Interviewer: A tryptophan in a loop, next to a pair of arginines, marks this site on an EVE domain-containing protein from Cellulomonas.

The target's sequence is MRTFLLTYNPRRWQVPADEWDALRSGTGRGETVPGDWSTGQRRDVDPGDRLFLLRQGSEPRGIVAAGWATSVPERAVLFDGTGSTHYVDLEWEVVLDLDDPLPTEVLLREVPRVPWNGLRGSGVEVAPEELWLRHLNDGRTVR

The starting minibinder, our first template, is MSVEEILQAANNHLRENLPADSDELEAFLQELRRMMSEEQYEDYEEIKEAILEFWFYLFRRRRRR

Backbone model:
Amino acid sequence: MRTFLLTYNPRRWQVPADEWDALRSGTGRGETVPGDWSTGQRRDVDPGDRLFLLRQGSEPRGIVAAGWATSVPERAVLFDGTGSTHYVDLEWEVVLDLDDPLPTEVLLREVPRVPWNGLRGSGVEVAPEELWLRHLNDGRTVR
Amino acid sequence: MSVEEILQAANNHLRENLPADSDELEAFLQELRRMMSEEQYEDYEEIKEAILEFWFYLFRRRRRR
């Protein structure tokens, strides 16, 4: 199992609030909620890999969701083959308020080897993912 | 118009009038470029990448519904 960071930058575009609220509501009931997200140029994600969604751009920045992959990434292209990215299917396990993330300041302090403020694009692999995940989840008790 | 204002207007357009295919999307991007000054050409590439990301996001949502 590998761990990847996916990205969300509200300065580029904004997830509709009703869509995000539905994810929060579902995971808040203790369910996992199906979804998908861009892995950018990353093609080698496998079902079961751990995924975290990192909000960038405007404050507050930090991790806003966690889940796992349920597919390999699928290439998404314009009809003429220009402009491409990849999308992975996933199950969301934890979804936070976009305005109340696990903040980047905490991430920089606790996991300094990851360049939290310098990530370029979605799909960046991080390690050690299993210990790091359990540590962050314990530090962010979601009720 | 600032880069942020241009991007917000484009994204609002996508929400209201989602281009149905790559030809329509390309036509929208070409018109947007014509409205931008030569000094903004580097900003155009950044704006284009953001618009493409949002278009794919919206298009996948429509496809799943």
């Amino acid at each position: 199992m590998r761990t990847f960071l996916l990205t969300y930058n509200p300065r580029r575009w904004q997830v509709p609030a009703d869509e995000w609220d539905a994810l929060r509501s579902g995971t808040g009931r203790g369910e996992t909620v199906p979804g998908d997200w861009s892995t950018g140029q990353r093609r080698d994600v496998d079902p079961g890999d751990r995924l975290f969604l990192l909000r960038q751009g405007s404050e507050p920045r930090g991790i806003v969701a966690a889940g796992w992959a349920t597919s390999v990434p699928e290439r998404a292209v314009l009809f003429d083959g220009t402009g491409s990215t990849h999308y992975v299917d996933l199950e969301w396990e934890v979804v936070l308020d976009l305005d109340d993330p696990l903040p980047t300041e905490v991430l920089l302090r606790e996991v300094p080897r990851v360049p939290w403020n310098g990530l370029r694009g979605s799909g960046v692999e991080v390690a050690p993912e299993e210990l790091w995940l359990r540590h962050l989840n314990d530090g962010r008790t979601v009720r | 118009m600032s880069v942020e204002e241009i991007l917000q207007a484009a994204n609002n357009h996508l929400r209201e009038n989602l281009p149905a295919d790559s030809d329509e999307l390309e036509a929208f991007l070409q018109e947007l470029r014509r409205m931008m000054s030569e000094e903004q050409y580097e900003d155009y590439e950044e704006i284009k990448e953001a618009i493409l990301e949002f278009w794919f996001y919206l298009f996948r949502r429509r496809r799943r519904r």

How do they meet?

Designer: All structures and binding effects here are computed, not measured. The binder's third helix lies against the target's Arg12 and Trp13, a hydrophobic patch around Leu78, and several acidic side chains. The first two helices add contacts alongside.

Interviewer: What does glutamine in place of the binder's Glu53 do?

Designer: It is predicted to impair binding. This third-helix glutamate forms a salt bridge with target Arg12 and a hydrogen bond with Trp13. Glutamine, similar in size but neutral, only grazes them, suggesting that the charge matters.

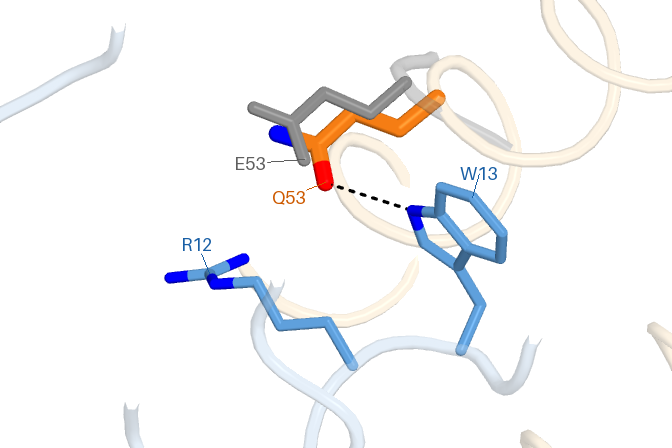
Glutamine (orange) in place of Glu53 (gray), with target Arg12 and Trp13 (blue). Each close-up shows one of several predicted models, with close polar atoms joined by dashes; a bond that most other predictions lack is treated as absent in the text.

Interviewer: And isoleucine in place of Asp21, with phenylalanines in place of Ser22 and Glu53?

Designer: That mutant ranks far lower and cannot be placed reliably on the target. Asp21, in a loop, has no steady contact, while Ser22, in the second helix, rests against target Phe79. Losing Glu53 probably contributes, but the replacements aren't separated.

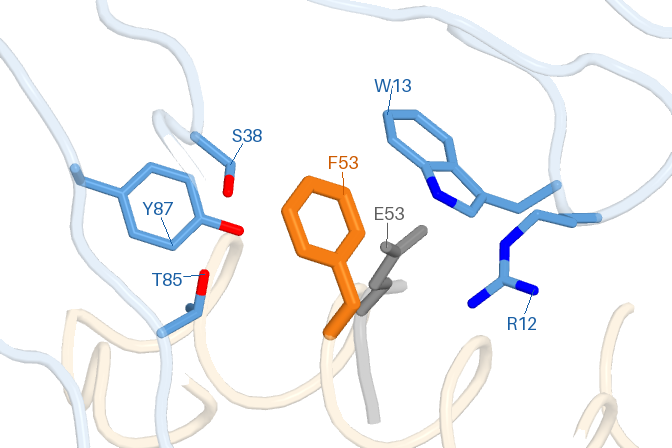
Phenylalanine in place of Glu53, overlaid on the template's pose, with target Arg12, Trp13, Ser38, Thr85 and Tyr87.

Interviewer: What about phenylalanine in place of Tyr57, in the third helix?

Designer: The ranking is essentially unchanged, so tyrosine stays. Either ring nestles against target Trp13, Val15, Pro16 and Trp37. The hydroxyl's hydrogen bond to target Glu19 goes, as does binder Arg60's salt bridge to Glu74, while binder Arg61 gains packing against Glu19.

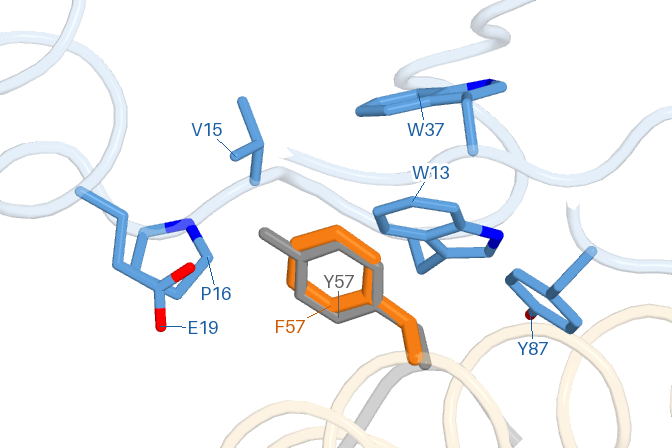
Phenylalanine in place of Tyr57, with target Trp13, Val15, Pro16, Glu19, Trp37 and Tyr87.

Interviewer: A turn further along, glutamate in place of Arg61?

Designer: The modelled interface deteriorates. Arginine pairs with target Glu19 and Asp36. Glutamate forfeits those salt bridges and brings a negative charge near Glu19, which probably repels it.

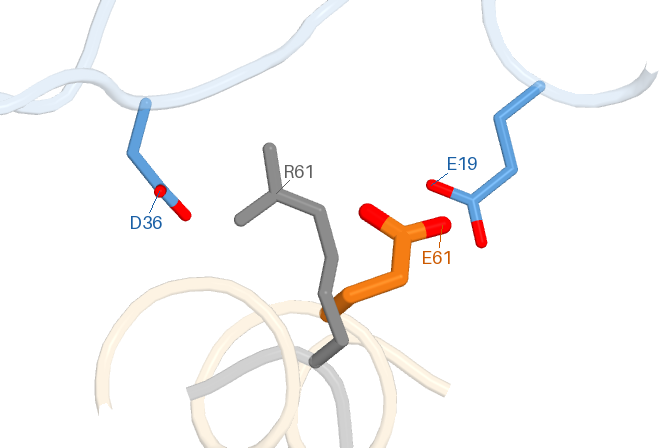
Glutamate in place of Arg61, with target Glu19 and Asp36.

Interviewer: Take phenylalanine in place of Ser22, alanine in place of Glu49 and isoleucine in place of Phe54.

Designer: Together they are predicted to impair binding severely, leaving no dependable binding arrangement. In the template, Phe54 lies against target Trp13, and Glu49 merely brushes Arg12. Losing that aromatic contact or crowding target Phe79 could be responsible.

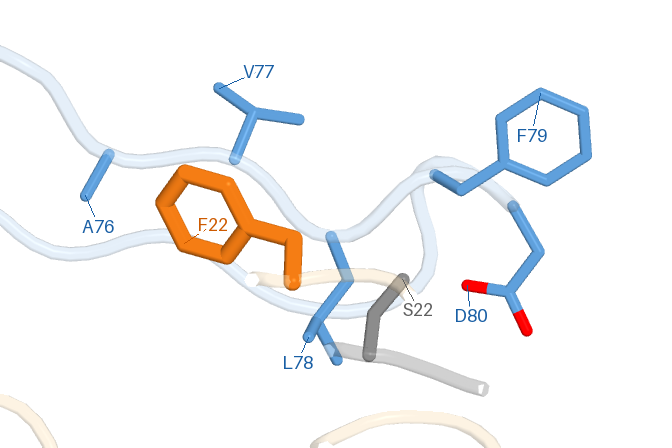
Phenylalanine in place of Ser22, with target Ala76, Val77, Leu78, Phe79 and Asp80.

Interviewer: How about glycine in place of Ser22, lysine in place of Glu53 and tyrosine in place of Arg64?

Designer: This ranks much lower, and its position on the target is uncertain. Lysine would put a positive charge beside target Arg12, tyrosine cannot keep Arg64's salt bridge to target Asp89, and glycine tends to loosen helices. Any of these might contribute.

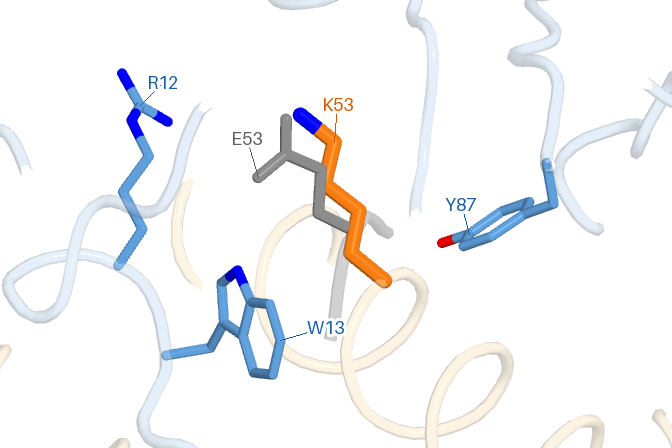
Lysine in place of Glu53, with target Arg12, Trp13 and Tyr87.

Interviewer: And histidine in place of Asn11, valine in place of Leu52 and lysine in place of Arg60?

Designer: The modelled interface deteriorates sharply. Histidine keeps the hydrogen bond to target Arg12's backbone and adds contact with Trp13, and valine still meets Leu78. Lysine, however, loses arginine's salt bridges to target Asp36, Glu74 and Asp89, and binder Arg61 lets go of Asp36. Arginine's broad guanidinium group may span these acids better, though that replacement isn't isolated.

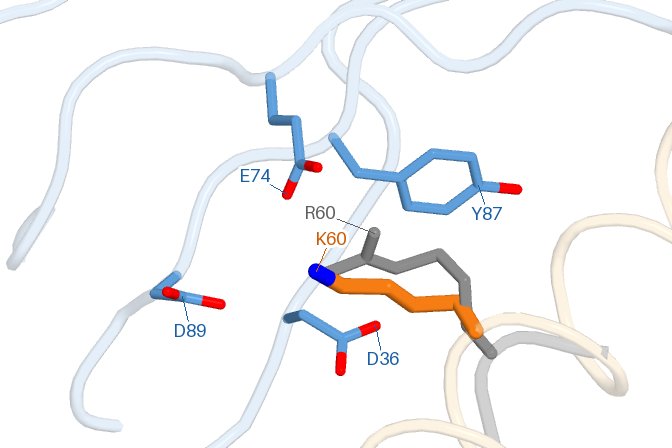
Lysine in place of Arg60, with target Asp36, Glu74, Tyr87 and Asp89.

Interviewer: What of leucine in place of Glu46, in the third helix?

Designer: It ranks about level, and the template stands. Glutamate hardly reaches target Arg12 and leucine finds no steady partner, so little seems at stake.

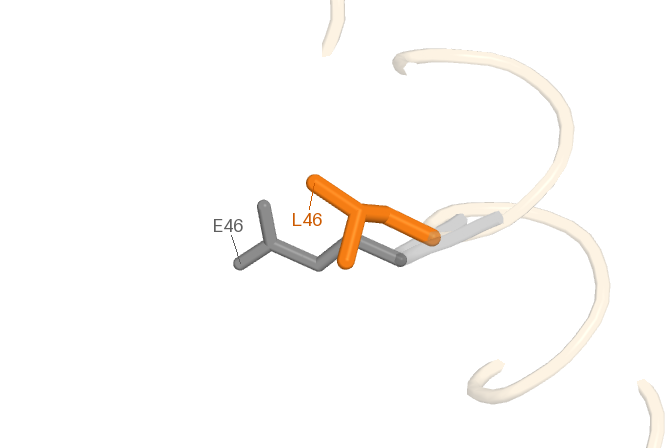
Leucine in place of Glu46, with no target residue close enough to draw.

Interviewer: In the first helix, aspartate in place of Asn11?

Designer: The modelled interface improves, and this mutant becomes the template. Aspartate trades the hydrogen bond to target Arg12's backbone for packing against Trp13. Binder Trp55 and Phe59 gain contact with target Phe79, while Leu7 eases off Arg12. A negative charge may suit this arginine-bearing loop, although no new salt bridge appears.

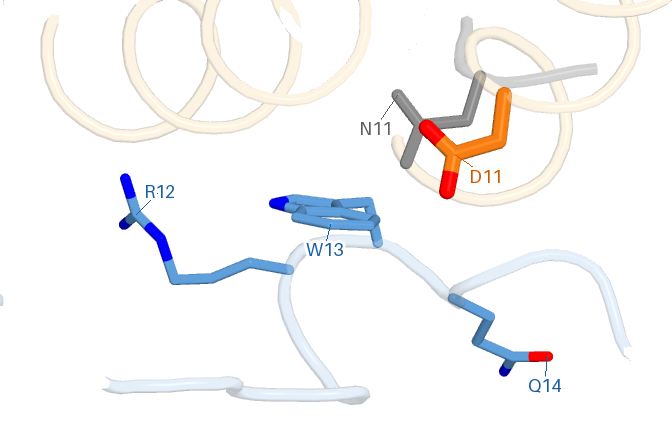
Aspartate in place of Asn11, with target Arg12, Trp13 and Gln14.

Interviewer: On this template, what does phenylalanine in place of Tyr57 do?

Designer: Here it ranks lower. The ring keeps its packing and again lacks the hydrogen bond to target Glu19, but now binder Leu25 and Phe59 lose target Phe79, and Phe56 loses Thr85. The replacement's effect apparently depends on its surroundings.

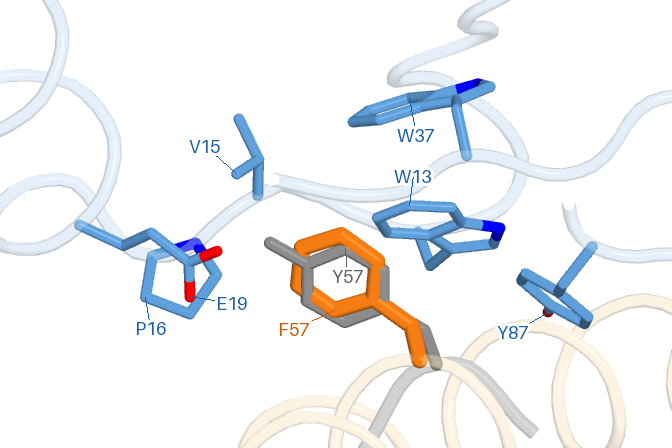
Phenylalanine in place of Tyr57, with target Trp13, Val15, Pro16, Glu19, Trp37 and Tyr87.

Interviewer: And alanine in place of Glu16, in the first helix?

Designer: It is predicted to impair binding greatly. Neither residue has a steady target contact, so direct interactions don't explain it. Binder Asp11 gains a hydrogen bond to target Gln14's backbone, but Trp55 loses target Leu78 and Phe79, and Phe56 loses Thr85, hinting at a shift in how the helices sit.

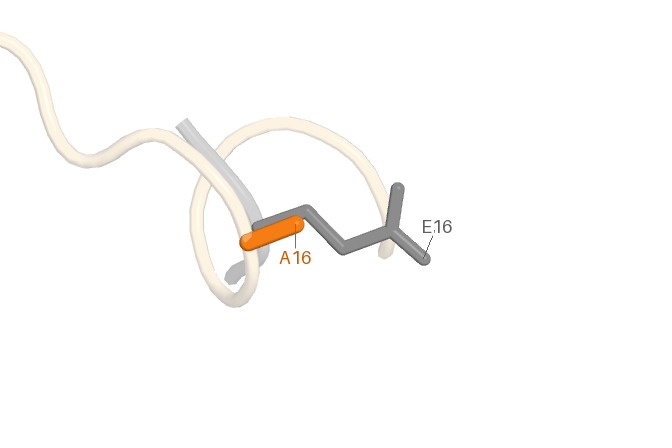
Alanine in place of Glu16, with no target residue close enough to draw.

Interviewer: Consider phenylalanine in place of Leu7, with tyrosines in place of Asp21 and Glu46.

Designer: The mutant ranks far lower, with no trustworthy placement. The original residues only skim the target: Leu7 at Arg11 and Arg12, Asp21 at Phe79, and Glu46 at Arg12. Added bulk or lost negative charge might matter, but those faint contacts can't settle it.

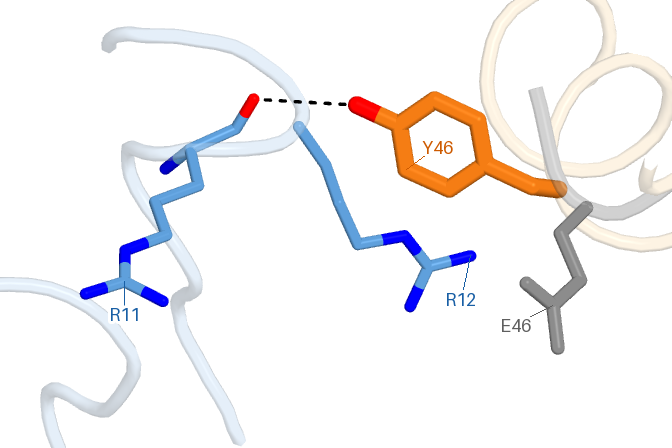
Tyrosine in place of Glu46, with target Arg11 and Arg12.

Interviewer: What about arginine in place of Gln8, threonine in place of Asp21 and phenylalanine in place of Tyr57?

Designer: The combination is predicted to improve binding, and all three enter the template. Where Gln8 only brushes target Gln14, arginine lies against it and hydrogen-bonds to the backbone of Arg11 and Arg12. Binder Asp11 also bonds to Gln14's backbone, while Thr21 stays peripheral. Phe57 contacts target Trp13, Pro16, Glu19 and Trp37, and its backbone bonds to Tyr87. Arg8 is a plausible source of the gain, but no mutant isolates it.

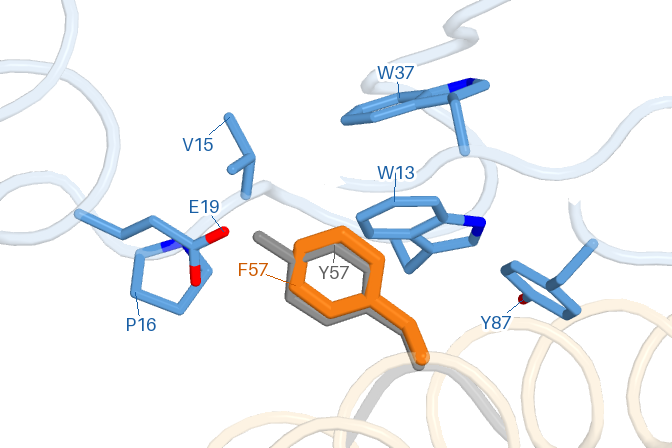
Phenylalanine in place of Tyr57, with target Trp13, Val15, Pro16, Glu19, Trp37 and Tyr87.

Interviewer: And glycine in place of Ser22, arginine in place of Glu53 and leucine in place of Phe54?

Designer: The modelled interface deteriorates drastically, with no clear docking arrangement. Arginine would face target Arg12 with a like charge, leucine removes a ring from beside Trp13, and glycine removes the side chain next to Phe79. Their separate shares are unknown.

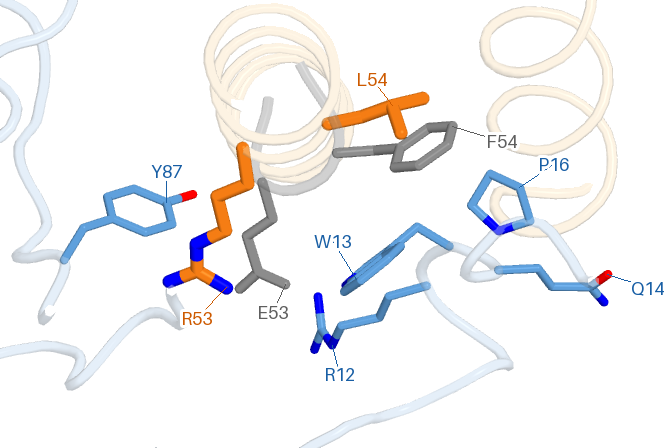
Arginine in place of Glu53 and leucine in place of Phe54, with target Arg12, Trp13, Gln14, Pro16 and Tyr87.

Interviewer: How about serine in place of Leu52, proline in place of Phe54 and tyrosine in place of Phe57?

Designer: That ranks much lower, and where it sits is unresolved. Proline probably disrupts the main binding helix beside target Trp13, and small, polar serine is unlikely to match leucine against target Leu78. Tyrosine, present in earlier templates, is less suspect.

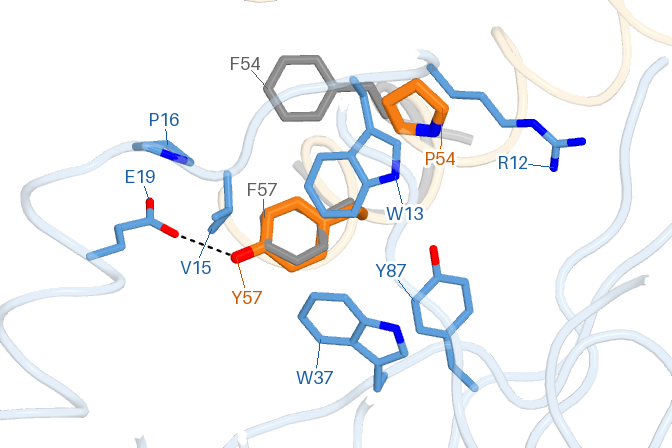
Tyrosine in place of Phe57 and proline in place of Phe54, with target residues including Trp13, Glu19 and Trp37.

Interviewer: And glutamate in place of Ala50, in the third helix?

Designer: It is predicted to impair binding heavily. Glutamate keeps alanine's contact with target Arg12 and even adds a salt bridge. Yet binder Arg8 loses its hold on target Arg11 and Gln14, and Asp11 loses its bond to Gln14. The longer side chain may disturb the first helix's fit against that loop.

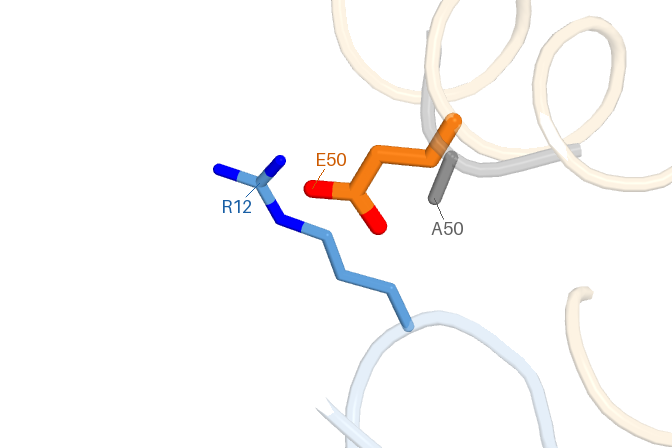
Glutamate in place of Ala50, with target Arg12.

Interviewer: Which design ranks highest overall?

Designer: The template carrying Arg8, Asp11, Thr21 and Phe57 ranks far higher than the start, with a confidently predicted interface.

Its sequence is MSVEEILRAADNHLRENLPATSDELEAFLQELRRMMSEEQYEDYEEIKEAILEFWFFLFRRRRRR

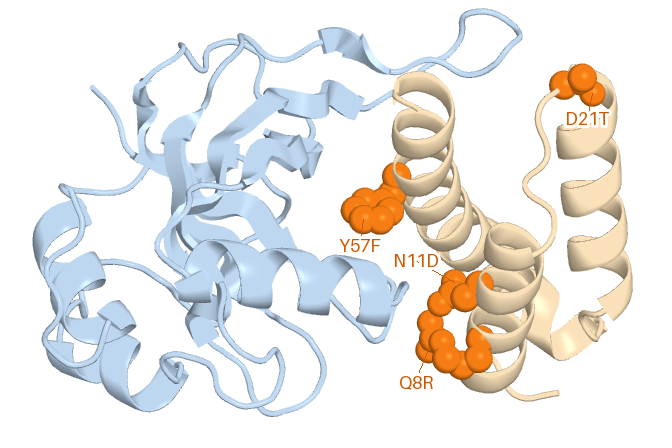
The final complex, with the target pale blue, the binder pale orange and side chains that differ from the start as orange spheres.

Interviewer: So what does this target want from a binder?

Designer: At the target's Arg12 and Trp13 loop, the predictions favor negatively charged Glu53, small Ala50 and Asp11, with Arg8 reaching the loop's backbone. Aromatic Phe54 and Phe57 meet Trp13, though the choice of phenylalanine or tyrosine at 57 depends on context. Hydrophobic Leu25, Leu52, Trp55, Phe56 and Phe59 cover the target's Leu78 and Phe79 patch, and arginines at 60, 61, 63 and 64 pair with its acids.

They disfavor neutralizing Glu53, reversing Arg61's charge, glutamate at 50 despite its salt bridge, and alanine at 16 despite the lack of contact there. Less certainly, since these come only in combinations, they argue against lysine at 60, proline in the third helix, and replacing Ser22 or Phe54.